# Reading an Antibody Interface One Mutation at a Time

The target is H8696_03905, a bacterial protein of the UPF0102 family, whose name marks it as a family of uncharacterized function. The chain used here may be only one domain of it.

Target sequence: MSRMLKDVGDRGEALAAAYLESKGCRILARNFRTKMGELDIVAQEPGNRVVFVEVKTRRGNLYGSGAEAVTAAKQRHLLLAAEVFLSQRKLWDLPMRFDVVEITWRGDEPLIRHIENAFGA

The binder is an antibody Fv, a heavy and a light variable domain, with residues numbered sequentially along each chain.

Starting antibody, heavy then light: VH: EVQLVESGGDLVKPGGSLKLSCAASGFTFSDYRMSWVRQTPDKRLEWVATIEHDGSETYYPDSVKGRFTISRDNAKNTLYLQMSSLKSEDSAMYYCARGRNKYTTYLAYWGQGTLVTVSA VL: DIVMTQSPSSLTVTAGEKVTMSCTSSQSLLEEEYDIQSLTWYQQKPGQPPKVLIYWAKLQGSGVPDRFTGSGSGTDFTLTISSVQAEDLAVYYCQNTFSYPFTFGGGTKLELK

Structure prediction before any mutation:
Amino acid sequence: MSRMLKDVGDRGEALAAAYLESKGCRILARNFRTKMGELDIVAQEPGNRVVFVEVKTRRGNLYGSGAEAVTAAKQRHLLLAAEVFLSQRKLWDLPMRFDVVEITWRGDEPLIRHIENAFGA
Amino acid sequence: EVQLVESGGDLVKPGGSLKLSCAASGFTFSDYRMSWVRQTPDKRLEWVATIEHDGSETYYPDSVKGRFTISRDNAKNTLYLQMSSLKSEDSAMYYCARGRNKYTTYLAYWGQGTLVTVSA
Amino acid sequence: DIVMTQSPSSLTVTAGEKVTMSCTSSQSLLEEEYDIQSLTWYQQKPGQPPKVLIYWAKLQGSGVPDRFTGSGSGTDFTLTISSVQAEDLAVYYCQNTFSYPFTFGGGTKLELK
């Protein structure tokens, strides 16, 4: 399945979205693109909190702990893109959070790690 | 909720000095750059100073450069403005302000202000 | 320094009227890396601090009614109130949020006839 491995990032995002839905979240947007950057997944928890989710896909033998922080440059891009999203959807008054969903592929088996509140706004 | 409370405004004579304080709460103060903005009696707004989250950089307009010093104490969640060589044109309401997030430059949160009057 | 010029200095209007006001900058406010027009509009009601109304020239701030819209690019910017309400009586300021010094315009005072 060489084509499936080539699409590993796309499948990781779809899996993260399904995982978030399984936790009761509603998916508000996927691949929300701005000049500032892209929001991978924007979800809403049952309590109305807006969650901006960065999806990281890794292969099982690669270095990088699940505790690896989102870089300062990436945080800036995500925070700026979120401002566009919140304004366009009129969601500024809801509580919000930035999460990471890390998917580690060991062969065809995904391991999901959800890091809530990965960095502060 | 974000709260900014200024204090230390007073009546002072020209050439005098004054130190303003801004007590911050409701957010992680050490993550954010902070600013002072003043409003003169004629209602004009003027940006006065900005300090980076860790105090590593400070910025001033020419009108106050060399006379005003912005500083912060992250352990006490307090922003300061030390003013010296005060002039009558420094009379204003002084506001403490913060951006919406640590990378935005627009000022989403403002305190209620503290009044400085410089008069002979 | 970027000079911010607002016009008119004051407006007197009847409730329900459409209002436009202008802000021009002496230099482009376009931050090209992110395609951001770094122009901010504030509303200040009597006895209150300024409140963000529009950021990045056209994005509404928190709690801002839909009747407030921002437009423009480069050096020429407009704030529009589609149907003025009594609670909109305020002074409106634009600010260069592109580069230091972050200069303000002189304000436009909106009054109800």

The antibody sits on a site built mostly from helices. Target residues A72, Q75, R76, H77, L79, L80, E83, V84, L86 and S87 are helical, M96 lies in a strand, and K35, M36, W92, D93, N117, G120 and A121 belong to loops. The surface is therefore mixed: greasy side chains such as L79, L80 and M96 lie among charged ones such as R76 and E83.

Every verdict on binding below comes from a computed score of the modelled interface, and the structures are models too; nothing has been measured. Each candidate is compared with the parent sequence, meaning the best design so far.

## 1. Heavy G99F/N101L

Both mutations fall in CDR-H3. In the starting antibody, G99 has no lasting contact with the target, while N101 rests on target L79.

This candidate is expected to be a stronger binder than the starting antibody, and it becomes the parent sequence. In its model L101 lies against target E83 and M96, while F99 still does not touch the target. Light I36 gains contact with L80, and light Y34 loses a hydrogen bond to H77. Leucine is nonpolar where asparagine is polar, which probably suits M96 better. The two mutations arrive together, however, so their shares cannot be separated.

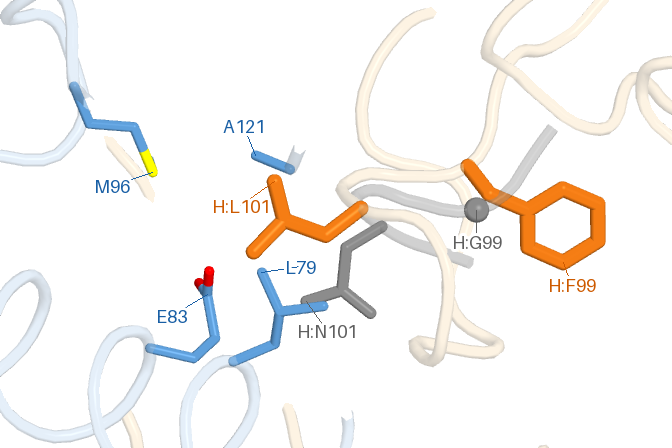
Close-up of heavy N101L and G99F, with the old side chains in gray, the new ones in orange and target residues L79, E83, M96 and A121 in blue. Dashes in these pictures mark polar contacts in a single prediction; the text goes by what most predictions agree on, which may be fewer bonds.

## 2. Heavy D31N

Residue 31 is in CDR-H1. In the parent, D31 makes no lasting contact with the target. The mutation removes a negative charge and changes the size of the side chain very little.

The candidate is predicted to bind about as tightly as the parent sequence, which stays in place without the mutation. N31 also finds no stable partner on the target, and a side chain that touches nothing before or after would be expected to matter little.

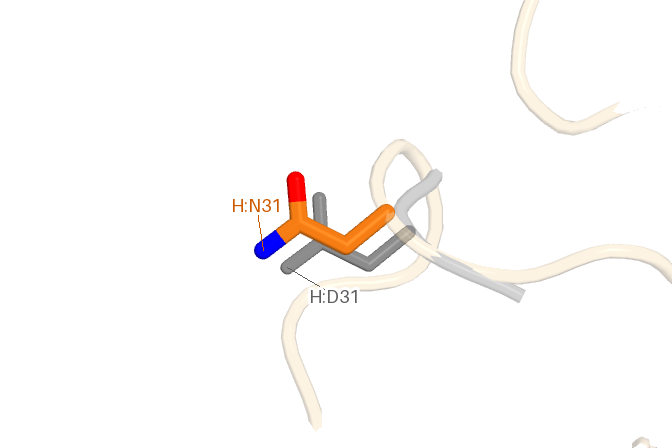
Close-up of heavy D31N, where no target residue is close enough to be drawn.

## 3. Heavy T104V

T104 sits in CDR-H3 and makes only slight contact with target E83. Valine has nearly the same size and shape, but a methyl group takes the place of threonine's hydroxyl.

The candidate is predicted to bind far more tightly, and T104V joins the parent sequence. V104 now rests firmly on E83. Around it, heavy Y109 gains a hydrogen bond to D93, light Y55 gains one to W92, and light Y34 recovers its bond to H77. There are losses as well: L101 no longer lies against E83, heavy Y106 gives up its hydrogen bond to E83, and light Q60 loses a backbone hydrogen bond to S87. The nonpolar valine may pack better against the hydrocarbon part of E83, but that one contact does not obviously account for so large a gain.

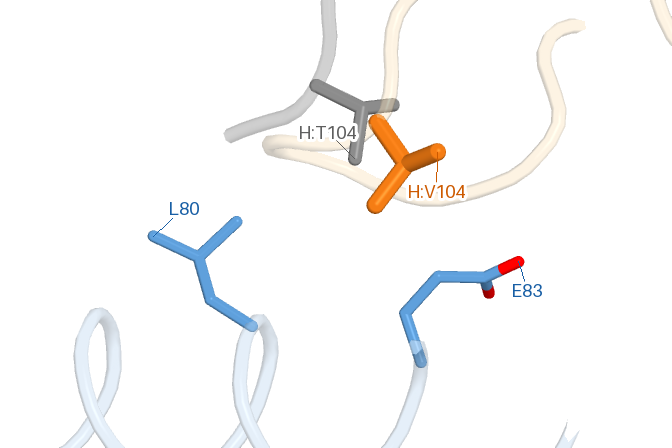
Close-up of heavy T104V with target residues L80 and E83.

## 4. Heavy R100K with light S62V

In the parent, heavy R100 of CDR-H3 forms a salt bridge with target E83, packs against E83 and W92, and hydrogen-bonds to the backbone of W92. Light S62, in CDR-L2, touches W92 and hydrogen-bonds to D93. Lysine keeps the positive charge of arginine, while valine gives up serine's hydroxyl.

This candidate is predicted to bind far more weakly, so the parent sequence is unchanged. The model does not settle on a reliable placement, and no new contacts can be read from it. Lysine has fewer hydrogen-bonding groups than arginine, and valine's side chain has none, so either change could cost polar contacts. The pair does not show which matters more.

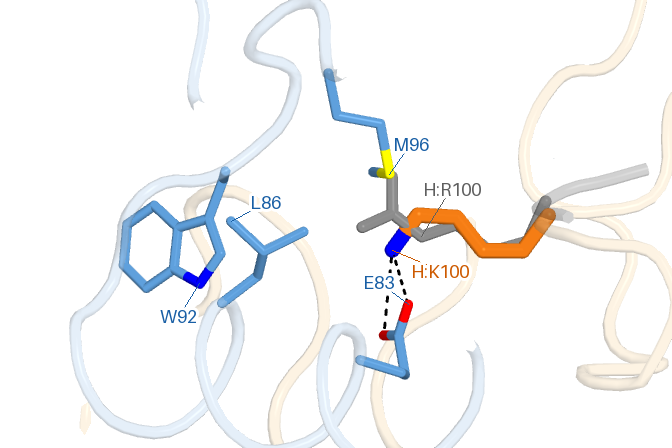
Close-up of heavy R100K with target residues E83, L86, W92 and M96.

## 5. Light W56V

W56 belongs to CDR-L2 and covers three target residues at once: M36, L80 and E83. Valine is also nonpolar but far smaller.

The prediction is a far weaker binder, and W56 is kept. V56 has no lasting contact with the target. Heavy L101 picks up contacts with L79, E83 and A121, yet heavy Y109 loses its bond to D93, and light Y34 loses both its packing on M36 and its bond to H77. The likeliest reason is size: valine cannot cover the surface that the broad tryptophan ring system did.

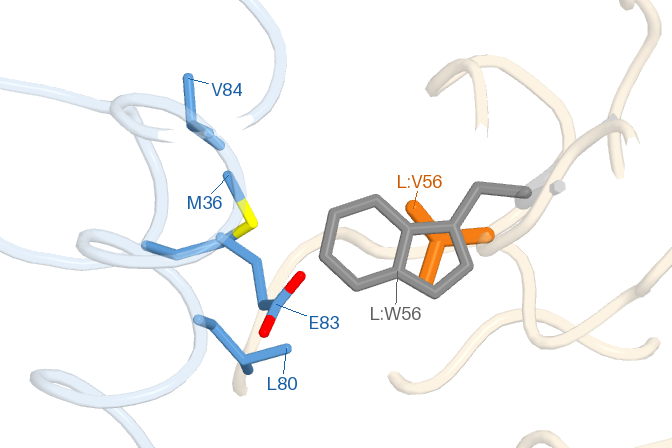
Close-up of light W56V with target residues M36, L80, E83 and V84.

## 6. Heavy Y103L

Y103, in CDR-H3, lies against target R76 and L79. Leucine is nonpolar and has neither an aromatic ring nor a hydroxyl.

The candidate is expected to be a weaker binder, and the parent sequence keeps Y103. Leucine does not lose its place: it touches R76 and L79, and L80 as well. The losses lie elsewhere, in a backbone-to-backbone hydrogen bond between heavy K102 and A121, a salt bridge between light E31 and R76, and the packing of light Y34 on M36. Some polar contacts appear in exchange, including a salt bridge from light D66 to K90. Losing the aromatic ring beside R76 may contribute, but the contacts at position 103 do not themselves explain the result.

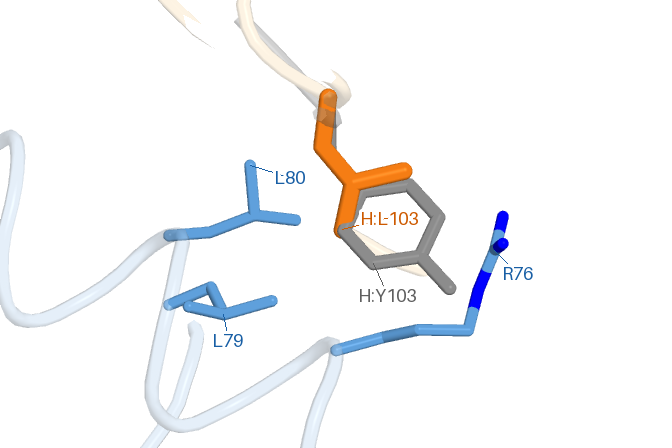
Close-up of heavy Y103L with target residues R76, L79 and L80.

## 7. Heavy D31N with light L59W

D31N returns, now on a parent that carries T104V. D31 again has no lasting contact here. Light L59, in CDR-L2, makes slight contact with target S87, and tryptophan is much larger.

Together the two mutations are expected to give a stronger binder, and both enter the parent sequence. N31 now hydrogen-bonds to N117, packs on G120 and shares a backbone-to-backbone hydrogen bond with A121. W59 lies against V84 and S87, and heavy Y32 and L101 both gain contact with A121. A larger nonpolar surface at position 59 probably helps against V84. D31N alone made no clear difference earlier, but the parent was different then, so the gain cannot be assigned to either mutation.

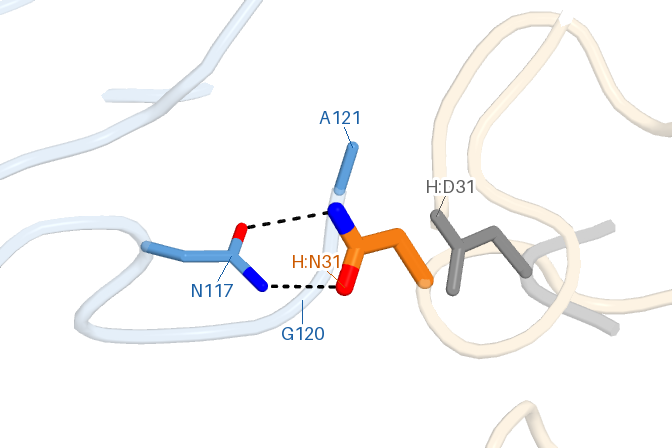
Close-up of heavy D31N with target residues N117, G120 and A121.

## 8. Light E31D/K58Y

Light E31, in CDR-L1, forms a salt bridge with target R76. Light K58, in CDR-L2, has no lasting contact. Aspartate is one carbon shorter than glutamate but carries the same charge, while tyrosine replaces a flexible positive chain with an aromatic one.

Predicted binding is essentially level with the parent sequence, which is retained. D31 keeps the salt bridge to R76, and Y58 still touches nothing on the target. Conserving the negative charge is probably enough at position 31.

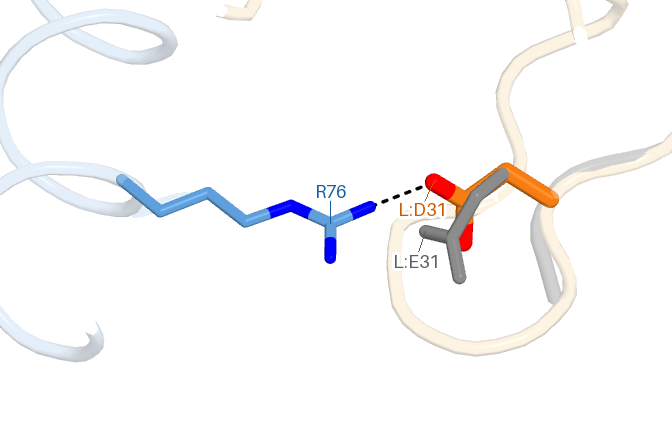
Close-up of light E31D with target residue R76.

## 9. Light Y34Q

Y34, in CDR-L1, packs on target M36, R76, H77 and L80 and hydrogen-bonds to H77. Glutamine is smaller and has no ring, but it is still polar and uncharged.

The candidate is predicted to bind about as tightly as the parent, which keeps its tyrosine. Q34 no longer packs on R76 and H77, but it still rests on M36 and L80 and still hydrogen-bonds to H77. Those retained contacts may be why the smaller side chain is tolerated.

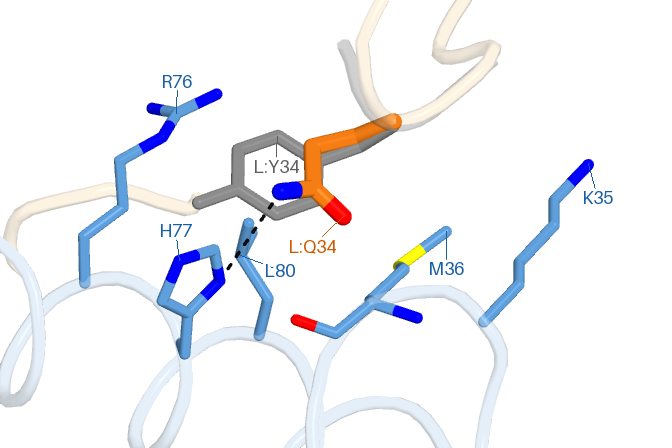
Close-up of light Y34Q with target residues K35, M36, R76, H77 and L80.

## 10. Heavy Y32M/L101I

Heavy Y32, in CDR-H1, lies against target A121. Heavy L101 touches L79, M96 and A121. Methionine replaces an aromatic ring with a flexible chain, while isoleucine only moves a branch of leucine.

This candidate is expected to be a weaker binder, and the parent sequence stands. M32 loses its hold on A121, and the neighboring N31 loses its backbone-to-backbone bond to the same residue. I101 keeps all three of its contacts. That points toward position 32 as the source of the loss, though the paired test cannot confirm it.

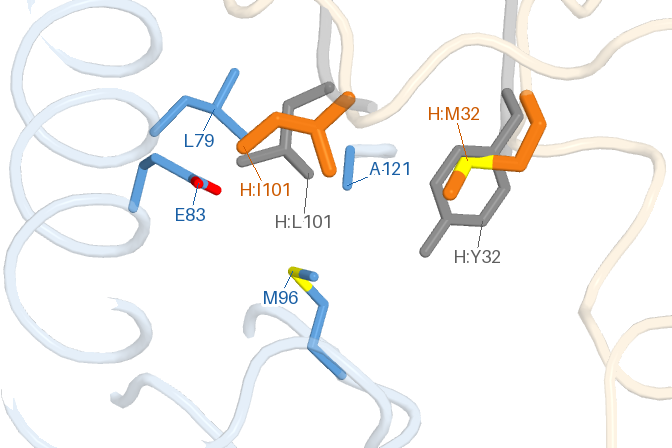
Close-up of heavy L101I and Y32M with target residues L79, E83, M96 and A121.

## 11. Light Y55E

Y55 is a framework residue at the edge of CDR-L2. It packs on target E83 and hydrogen-bonds to both E83 and W92. Glutamate removes the ring and brings a negative charge.

The candidate is predicted to bind far more weakly, and Y55 remains. No dependable placement emerges from the model, so the new contacts are unknown. Losing the tyrosine's contacts is a probable cause, and a negative charge placed near the negative E83 would be expected to make matters worse.

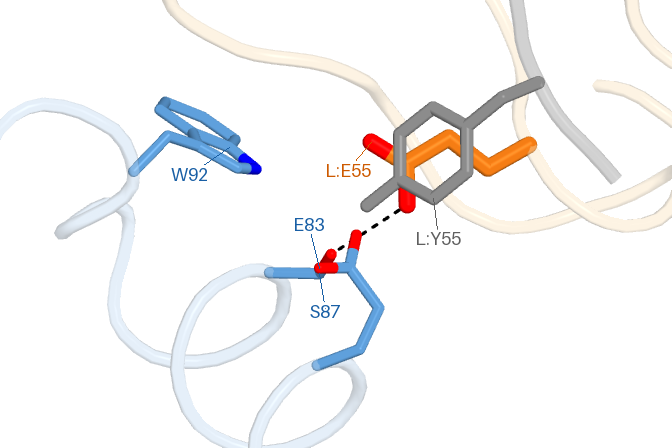
Close-up of light Y55E with target residues E83, S87 and W92.

## 12. Heavy Y32W with light Y55G

Heavy Y32 again starts from its contact with target A121, and light Y55 from its packing on E83 and its bonds to E83 and W92. Tryptophan enlarges the aromatic group at position 32, while glycine removes the side chain at position 55.

A far weaker binder is predicted, and neither mutation is kept. The model again gives no trustworthy placement. Glycine has no side chain with which to replace the tyrosine's contacts, which fits the result, but the effect of W32 cannot be separated from it.

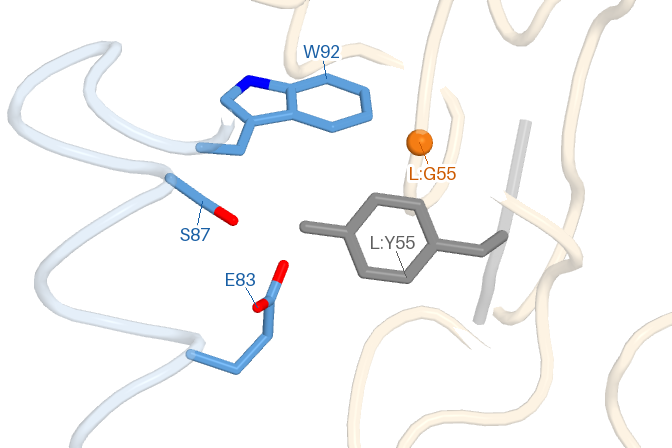
Close-up of light Y55G with target residues E83, S87 and W92.

## 13. Heavy N31H/R100E

N31 bonds to target N117 and A121 and packs on G120. R100 holds E83 through a salt bridge, touches W92 and hydrogen-bonds to its backbone. Histidine brings a larger ring, while glutamate reverses the charge at position 100.

The candidate is expected to be a far weaker binder, leaving the parent sequence as it was. Its placement is too uncertain for contacts to be read. Glutamate cannot form a salt bridge with E83 and would probably repel it, although N31H may also contribute.

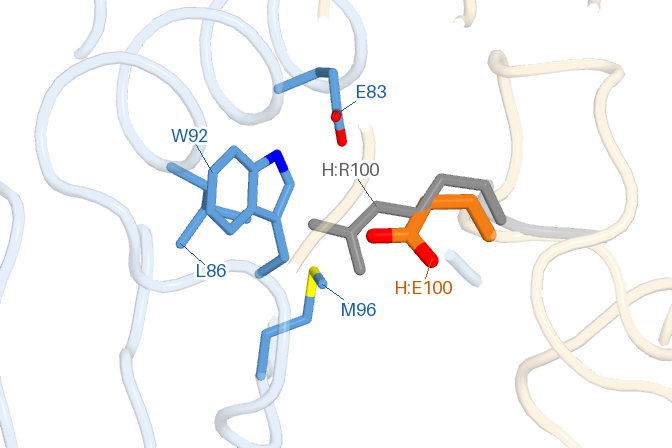
Close-up of heavy R100E, laid onto the earlier design's pose, with target residues E83, L86, W92 and M96.

## 14. Heavy K102W with light Y34D

Heavy K102 meets the target through a backbone-to-backbone hydrogen bond with A121. Light Y34 has the packing on M36, R76, H77 and L80, and the bond to H77, described earlier. Tryptophan adds bulk at position 102, and aspartate puts a short, charged side chain at position 34.

Binding is predicted to be far weaker, so the parent sequence is retained. W102 keeps the backbone bond and adds contact with L79. D34 forms a salt bridge with R76, as does light E33, but it holds only L80 by packing and loses M36 and H77. Glutamine at this position kept both of those residues and was tolerated, so their loss may matter. Even so, the contacts do not explain so large a drop, and K102W may share in it.

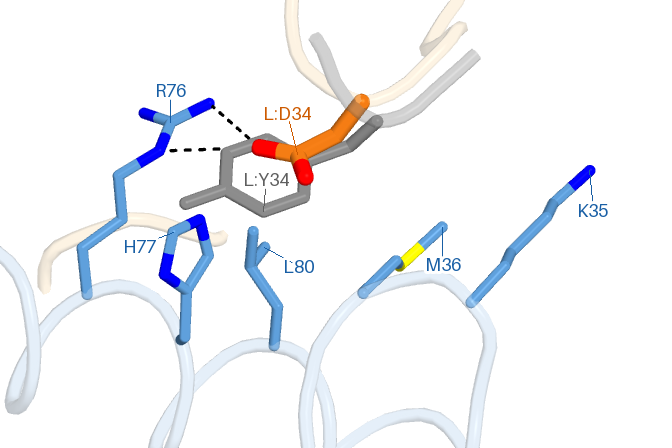
Close-up of light Y34D with target residues K35, M36, R76, H77 and L80.

## 15. Heavy L101Q with light E33G

Heavy L101 packs on target L79, M96 and A121. Light E33, in CDR-L1, makes only slight contact with H77. Glutamine is close to leucine in size but polar, and glycine leaves no side chain at position 33.

The candidate is expected to be a weaker binder, and neither mutation is adopted. Q101 touches the same three residues and adds a hydrogen bond to the backbone of L79, while G33 has no lasting contact. A polar group is probably a poorer match for this largely nonpolar patch, even with the extra bond, but the loss of E33 could also play a part.

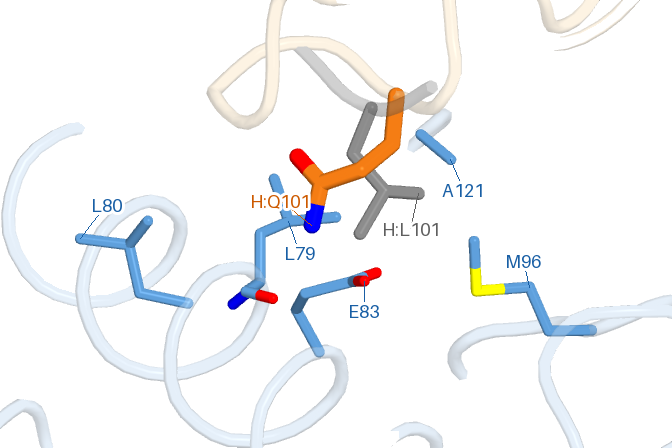
Close-up of heavy L101Q with target residues L79, L80, E83, M96 and A121.

## The final design

The overall best is the candidate from section 7. It carries D31N, G99F, N101L and T104V in the heavy chain and L59W in the light chain, and it is predicted to bind far more tightly than the starting antibody.

Final antibody, heavy then light: VH: EVQLVESGGDLVKPGGSLKLSCAASGFTFSNYRMSWVRQTPDKRLEWVATIEHDGSETYYPDSVKGRFTISRDNAKNTLYLQMSSLKSEDSAMYYCARFRLKYVTYLAYWGQGTLVTVSA VL: DIVMTQSPSSLTVTAGEKVTMSCTSSQSLLEEEYDIQSLTWYQQKPGQPPKVLIYWAKWQGSGVPDRFTGSGSGTDFTLTISSVQAEDLAVYYCQNTFSYPFTFGGGTKLELK

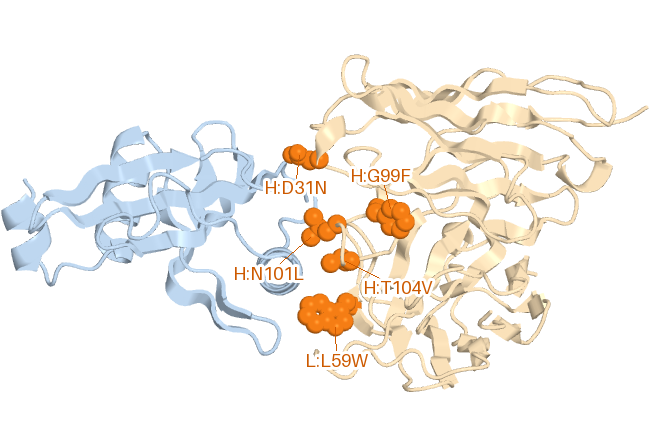
The whole final complex, with the target in pale blue, the binder in pale orange and the side chains that differ from the start shown as orange spheres.

## What this target wants from a binder

The predictions favor a binder that centers on E83 and covers the nonpolar residues around it. The clearest evidence comes from mutations tested alone. Light position 56 wants a broad aromatic side chain over M36, L80 and E83, and shrinking it to valine is costly. Light position 55 wants tyrosine, and glutamate there is strongly disfavored. Heavy position 104 favors valine over threonine, and heavy position 103 favors tyrosine over leucine.

Other lessons are less certain because mutations came in pairs. Arginine at heavy position 100 looks important for its bonds to E83 and W92, since both candidates that replaced it fell sharply, but each also carried a second change. Leucine at heavy position 101 suits L79, M96 and A121, and tyrosine at heavy position 32 suits A121; no paired candidate that altered either one improved on the parent. Asparagine at heavy position 31 and tryptophan at light position 59 succeeded together, and their separate worth is unresolved.

Some places are forgiving. Light position 34 accepts glutamine, though aspartate appeared in a much weaker pair, and light position 31 accepts either acid opposite R76. What the predictions advise against is negative charge facing E83, and the loss of large side chains that cover the nonpolar surface. They also show that a new contact is no guarantee of tighter predicted binding: several weaker candidates gained contacts too.